Sequential substitutions in a nanobody modelled against a viral-metagenome 8-oxo-dGTP diphosphatase

The target was an 8-oxo-dGTP diphosphatase from a viral metagenome, and the sequence used may be only one domain of it. The binder was a nanobody of 118 residues. Both chains are numbered sequentially, so the binder's numbers do not follow an antibody scheme.

Target sequence: MKVACGIMFDNANKILMGLRSDKGQNPNFWEFPGGKCEANETLEDCLHREWMEELNLKIKIEKLLHVSKSEDIECYFFIGKILDLGNLHVNVHQYVSFYDIEQLNQIRLFEDDRNIIPLLKN

Starting nanobody sequence: QVQLVESGGGLVQAGGSLRLSCAASGSTSSINAMGWYRQAPGKQRDFLAVINKRGGSVYADSVKGRFTISRDNAKNTAYLQMNSLKVEDTAVYYCAARVLTEDSERYWGQGTQVTVSS

Structure prediction before any mutation:
Amino acid sequence: MKVACGIMFDNANKILMGLRSDKGQNPNFWEFPGGKCEANETLEDCLHREWMEELNLKIKIEKLLHVSKSEDIECYFFIGKILDLGNLHVNVHQYVSFYDIEQLNQIRLFEDDRNIIPLLKN
Amino acid sequence: QVQLVESGGGLVQAGGSLRLSCAASGSTSSINAMGWYRQAPGKQRDFLAVINKRGGSVYADSVKGRFTISRDNAKNTAYLQMNSLKVEDTAVYYCAARVLTEDSERYWGQGTQVTVSS
């Protein structure tokens, strides 16, 4: 299963993070927004679709930063930019917030997401 | 629970146009986004377009500029306007709906055939 995740910067170079719902699986973790690829869509199409569905945001994908692999799941972490933050509408997450890279060490993340932080500092 | 019924498929000549409809029924108040996918014979299902309830949309590069997704929230219906059709657009076209629940479920229609002849 392939998952696309977006590390997307606003105009102040802060990263948009989403707080997962307080119900369902893995509640109350902050995440880089994204989701599972459907059918034969490309990873970039998946990420554009997920960000529109979840946040009502268009993004510009600049590069693939990292791939985390586990038994059945491959998570693809893309770096890019939010094109118009004025369109933000939170549809899936409890809350979204914008963080500097250093602040990411202070919030509750999945291990694979936390492992991304050192890669962002260079 | 959401049910989706596609309509508007058929035979069309290359260069022509066709408009698909997808009517949603059931627990439709929780639908956030509706989208279109297609599957050609012997191939996997491809993403085409999505529209959320606020009208924001995203398109796959292969159809950008030729296809337009739109939505009537009052009727819980999504539309796909397909222009400048090519033989390679021949496929079964599927509607999908994303429901905003704790588990964020996605529902699929049964599909409608589009055949583009040269």

Nothing here was measured: the structures were predicted, and the binding outcomes were inferred from how the interfaces looked in them.

In its modelled pose, the starting design sat over a target helix bearing D45, H48, R49, E50, M52, E53 and E54, and over neighbouring loops. In CDR3, the binder's R98 formed salt bridges with the target's E50, E53 and E54, R106 did so with E38 and E53, and L100 lay against N91 and V92. In CDR2, V50 and V58 covered the helix, while the N52 side chain hydrogen-bonded to N56 and the backbone of M52. CDR1 contributed N32 and A33 near E53. Framework residues Y37, Q44, R45, D46 and F47 completed the contact around E38, A39, N40, D45 and R49.

The first variant carried G56Y/L100Q/E102Q. G56 only grazed the target's M52 and N56, L100 packed on N91 and V92, and E102 had no lasting contact. The triple mutation may render the binder, relative to the starting design, far less potent at binding the target, so the start was retained. The variant's pose was too uncertain to read contacts from. A plausible factor is that glutamine at 100 is more polar than leucine and suits V92 less well.

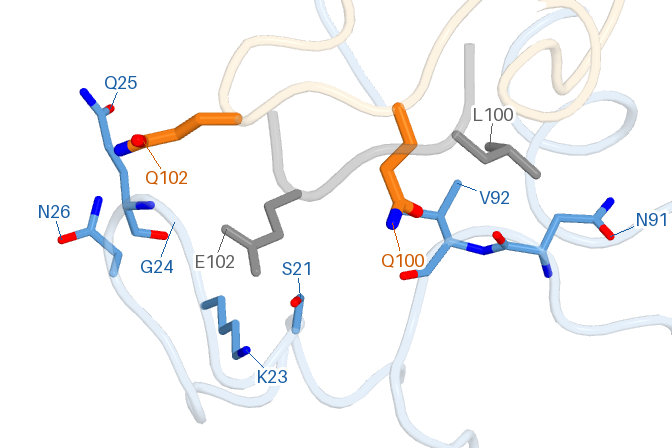
L100Q and E102Q laid onto the earlier design's pose, with the old side chains gray, the new ones orange and target residues including K23, N91 and V92 blue. Each close-up shows one of several predicted models, with close polar atoms joined by dashes; the description keeps to bonds found in a majority of the models.

The next variant, R54Y/R98N/L100Y, altered R54, which packed on the target's H89, together with L100 and the salt-bridging R98. As for this combination, the binder was predicted to end up binding far worse, and it was set aside. Y54 gained a hydrogen bond to N91, but N98 kept only one to E53, and Y100 touched V92 alone. The likely cost was the loss of R98's positive charge beside three acidic residues, though the mutations were not separated.

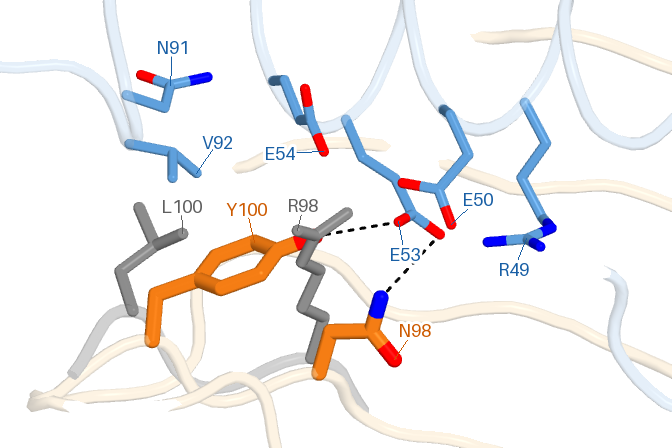
R98N and L100Y beside the target's E50, E53, E54, N91 and V92.

G56K/L100V was then tried, at the glycine skimming M52 and N56 and the leucine against N91 and V92. On this prediction, the pair would make binding much weaker, and the starting design remained the best so far. No reliable placement emerged. Lysine puts a long side chain where glycine had none, which may have crowded the contact.

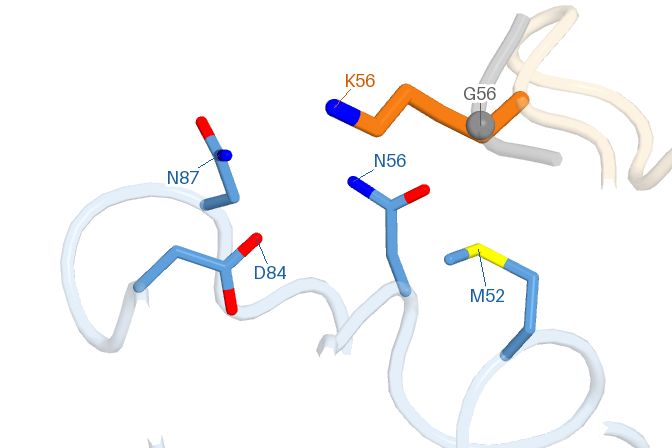
G56K near the target's M52, N56, D84 and N87.

G56Q/E102D returned to the same glycine and to E102, still without a steady partner. The double substitution was predicted to reduce affinity for the target greatly, and it was not kept. The pose was again unreliable. Glutamine, like lysine, adds bulk at 56, a possible reason for the loss.

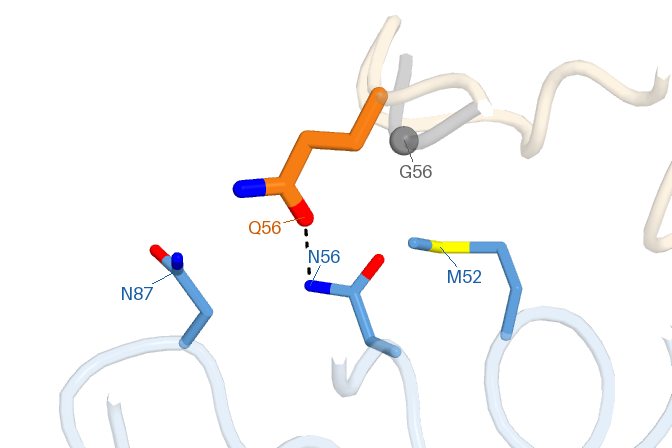
G56Q near the target's M52, N56 and N87.

A33R/R98E/L100D changed A33, packed on the target's E53, along with R98 and L100. This variant may render the binder, relative to the best design so far, far less potent at binding the target; the start stood. Its interface could not be modelled with confidence. R98E places a negative charge among E50, E53 and E54, where repulsion would be expected.

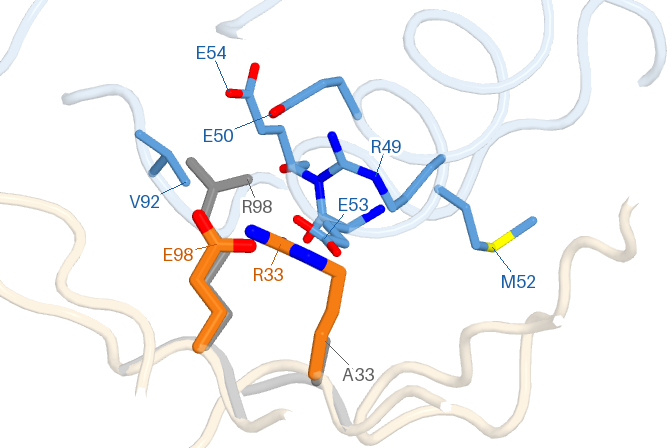
A33R and R98E laid onto the earlier design's pose, near the target's R49, E50, E53 and E54.

R54F/G56N/S57D covered three neighbours in CDR2: R54 on H89, G56 by M52 and N56, and S57 brushing M52 and K58. As for the outcome, the binder was predicted to end up binding far worse, and the mutations were dropped. No trustworthy contacts could be assigned. A side chain at 56 may again have been poorly accommodated, but the three effects cannot be told apart.

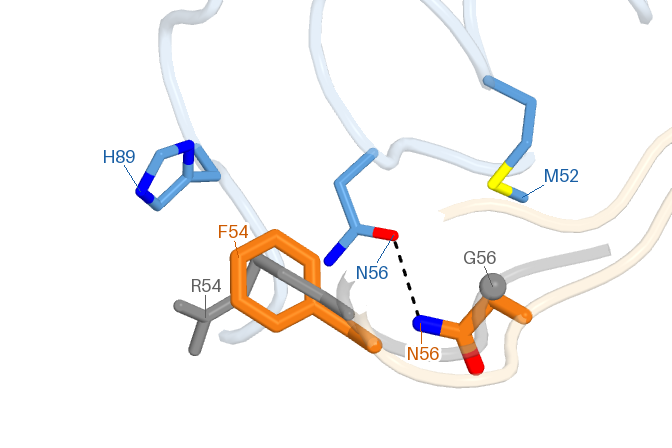
R54F and G56N near the target's M52, N56 and H89.

L100F/D103N paired the CDR3 leucine on N91 and V92 with D103, which lightly met G24 and Q25. On this prediction, the two mutations would make binding stronger, and the variant became the best design so far. F100 packed on E53 and E54 as well as N91 and V92, while N103 had no steady contact. The larger aromatic ring probably covered more surface, although D103N was not tested apart from it.

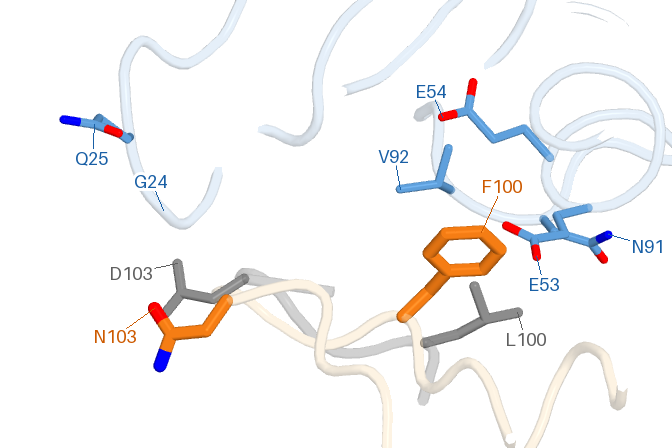
L100F and D103N near the target's G24, Q25, E53, E54, N91 and V92.

G56N/F100L was built on that design. There the backbone of G56 hydrogen-bonded to the target's N56, and F100 held its four contacts. The double substitution was predicted to reduce affinity for the target greatly, and both changes were discarded. The binder's new N56 packed on M52 and hydrogen-bonded to the target's N56, yet L100 kept only N91. Less aromatic coverage from residue 100 may have outweighed the added CDR2 contacts.

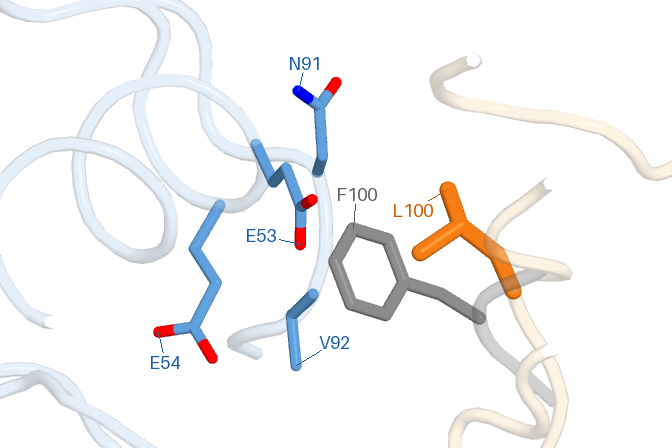
F100L near the target's E53, E54, N91 and V92.

K53Q/S57T/E102G came next. K53 grazed the target's H89 and N91, S57 grazed M52 and K58, and E102 packed on K23. The triple mutation may render the binder, relative to the best design so far, more potent at binding the target, and it was carried forward. All three new residues made only light contacts, with G102 skimming S21, K23 and G24. Elsewhere, R98 regained its salt bridge with E54. These contacts do not show which mutation helped.

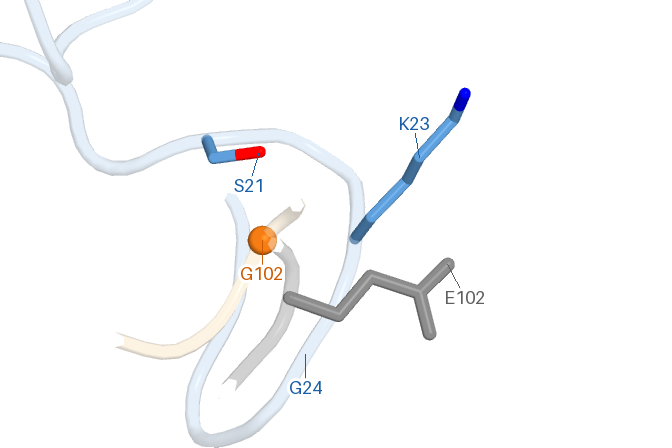
E102G near the target's S21, K23 and G24.

A33V/G102D altered A33, still packed on E53, and the new glycine at 102. As for this pair, the binder was predicted to end up binding far worse, so neither mutation was retained. V33 still packed on E53, D102 found no stable contact, and V50 and R98 lost some packing on the helix. Valine's extra bulk may have disturbed the close fit, but the contacts leave the size of the drop unexplained.

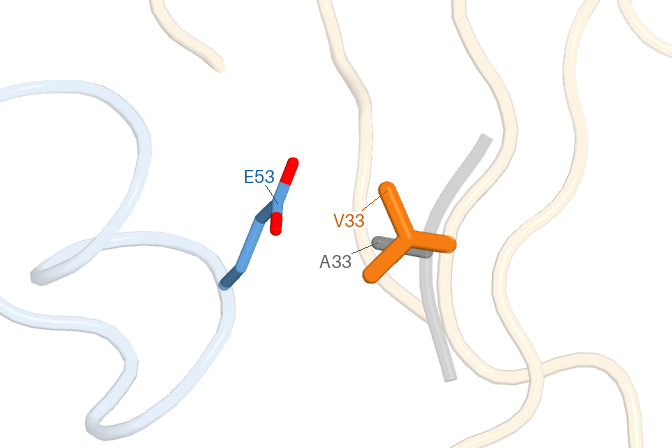
A33V beside the target's E53.

V58R/G102S changed V58, which packed on the target's H48 and M52, and again the lightly touching G102. On this prediction, the variant would make binding much weaker, and it was rejected. No dependable pose was available. A long, charged arginine probably suits the space over M52 less well than compact, nonpolar valine.

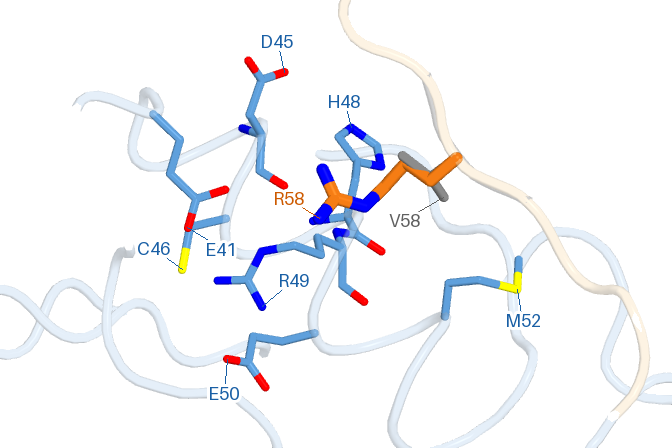
V58R laid onto the earlier design's pose, near the target's D45, H48, R49 and M52.

R98Y/F100Q affected two central CDR3 residues: R98, bridging to E50, E53 and E54, and F100, now packed on S21 and V92. The double substitution was predicted to reduce affinity for the target greatly, and the best design was unchanged. The modelled placement was unreliable. Tyrosine cannot supply arginine's positive charge, a likely contributor.

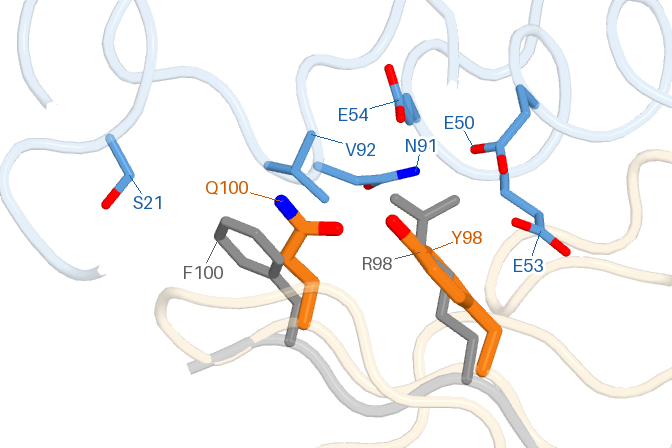
R98Y and F100Q near the target's S21, E50, E53, E54, N91 and V92.

N32S/N52I/F100L touched all three CDRs. N32 grazed the target's E53, N91 and V92, N52 hydrogen-bonded to N56 and the M52 backbone, and F100 lay on S21 and V92. This variant may render the binder, relative to the best design so far, far less potent at binding the target, and it was abandoned. S32 lost steady contact, I52 packed on M52 and N56, and L100 only skimmed N91 and V92. Isoleucine's side chain cannot hydrogen-bond, which may explain part of the loss.

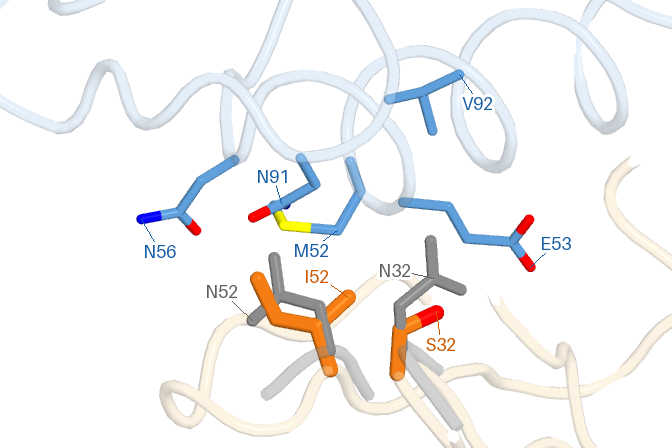
N32S and N52I near the target's M52, E53, N56, N91 and V92.

Q53H/N103T involved Q53, lightly touching N91, and N103, which by now packed on G24 and hydrogen-bonded to the backbone of Q25. As for this pair, the binder was predicted to end up binding worse, a plain loss, and the earlier residues stayed. H53 grazed H89 and N91, while T103 merely brushed G24. The missing hydrogen bond at 103 is a reasonable explanation, though Q53H was present too.

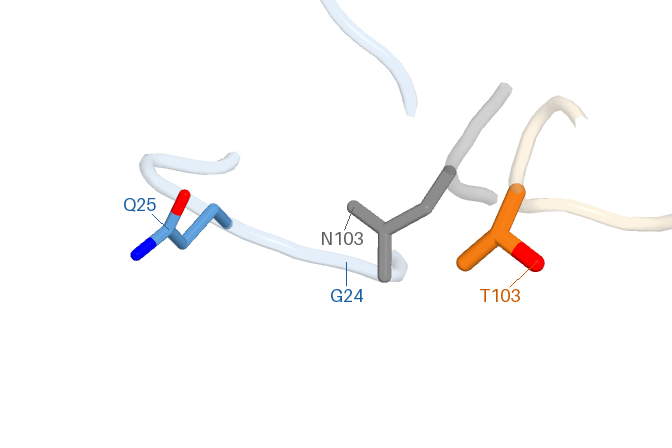
N103T near the target's G24 and Q25.

V58R/F100Y combined arginine at the valine site over H48 and M52 with tyrosine at the phenylalanine on S21 and V92. On this prediction, the pair would make binding much weaker, and it was not adopted. The pose was uncertain. Arginine's size and charge at 58 remain a likely problem, while the effect of tyrosine's added hydroxyl cannot be isolated.

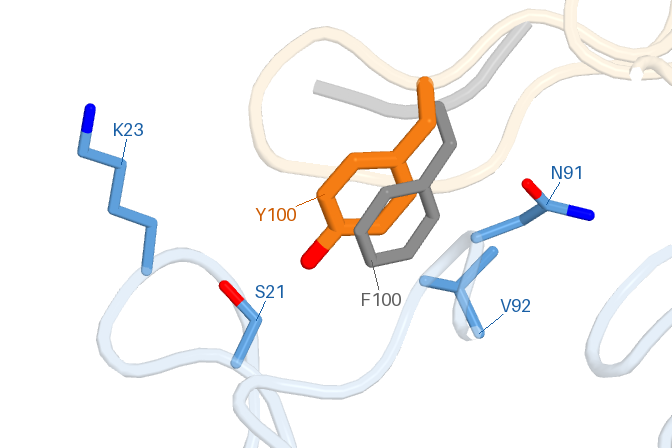
F100Y laid onto the earlier design's pose, near the target's S21, K23, N91 and V92.

R54I/R106Y replaced two arginines. R54 packed on the target's N56 and H89 and hydrogen-bonded to H89; R106 bridged to E38 and E53 but lay close to the like-charged R49. The double substitution was predicted to enhance affinity for the target, and it became the best design so far. I54 kept the packing, Y106 packed on E38 and hydrogen-bonded to E53, and W108 gained contact with A39. Relief of the repulsion from R49 may have helped, but the two mutations were not separated.

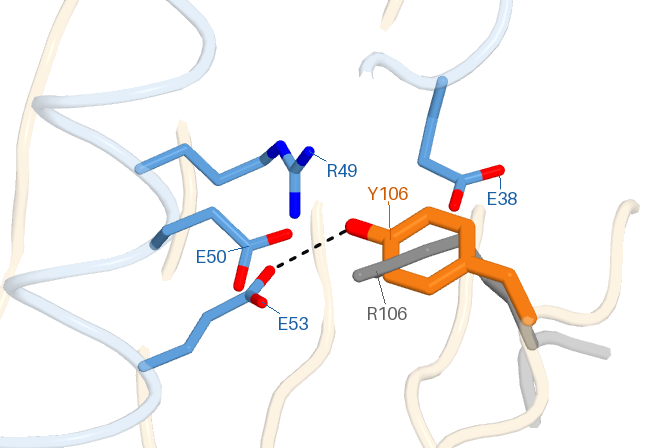
R106Y near the target's E38, R49, E50 and E53.

N32Y/N52Y/T57L enlarged three residues: N32, near E53, N91 and V92; N52, hydrogen-bonded to N56 and the M52 backbone; and T57, grazing M52 and K58. This variant may render the binder, relative to the best design so far, far less potent at binding the target, and it was turned down. No confident contacts were resolved. Added bulk at several close positions is a plausible cause.

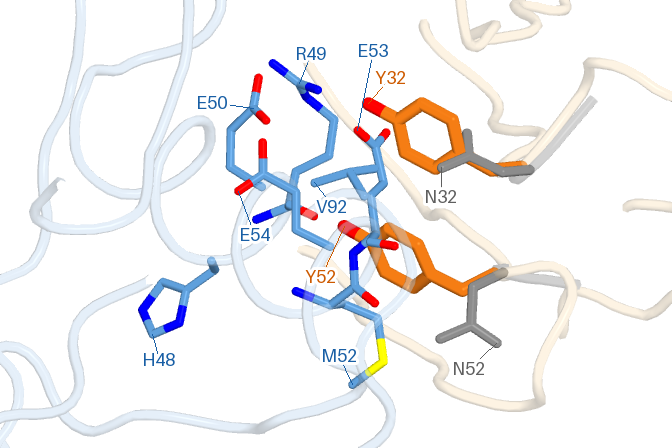
N32Y and N52Y laid onto the earlier design's pose, near the target's M52, E53, E54 and V92.

G56L/V58F/R98Q changed the grazing glycine, the valine on H48 and M52, and the arginine bridging to E50, E53 and E54. As for this triple, the binder was predicted to end up binding far worse, and the previous best was kept. The placement could not be trusted. Glutamine is uncharged, so the loss of salt bridges at 98 probably contributed, alongside the larger residues at 56 and 58.

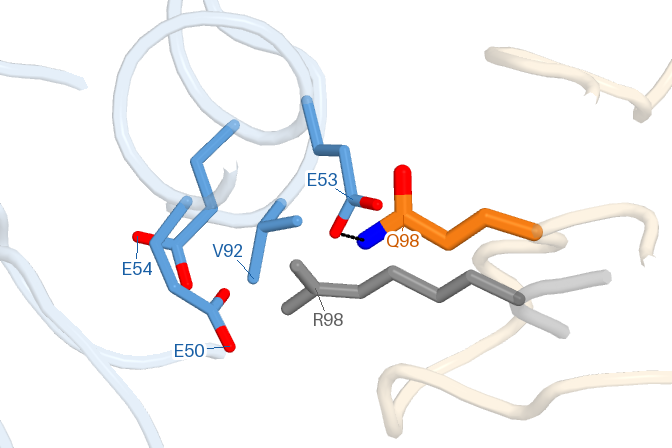
R98Q near the target's E50, E53, E54 and V92.

The best design overall was therefore the one that gained R54I/R106Y, which also carried K53Q, S57T, L100F, E102G and D103N. It was predicted to bind far better than the start, with a confidently modelled interface.

Final nanobody sequence: QVQLVESGGGLVQAGGSLRLSCAASGSTSSINAMGWYRQAPGKQRDFLAVINQIGGTVYADSVKGRFTISRDNAKNTAYLQMNSLKVEDTAVYYCAARVFTGNSEYYWGQGTQVTVSS

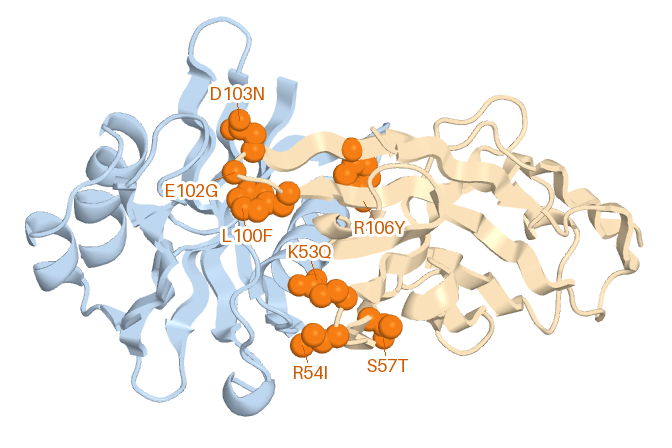
The whole final complex, with the target pale blue, the binder pale orange and the side chains that differ from the start shown as orange spheres.

Taken together, the predictions favored a binder that met the target's acidic helix with a positive charge at 98: asparagine, glutamate, tyrosine and glutamine there all accompanied large losses. At 100 they favored phenylalanine against V92, over leucine, tyrosine or polar residues. They also favored small, nonpolar residues at 33 and 58, asparagine at 52 for its hydrogen bonds, and glycine at 56, where every added side chain coincided with a large loss. Asparagine at 103, beside G24 and Q25, looked better than threonine. Position 106 differed from 98, since tyrosine was accepted there in place of arginine, and at 54 isoleucine was accepted where tyrosine and phenylalanine had appeared in losing variants. Glycine at 102 belonged to a favored combination, while aspartate and serine did not. The things to avoid were bulk at 56 and 58, and lost or reversed charge at 98. Because every variant combined mutations, these preferences remain provisional at each single position.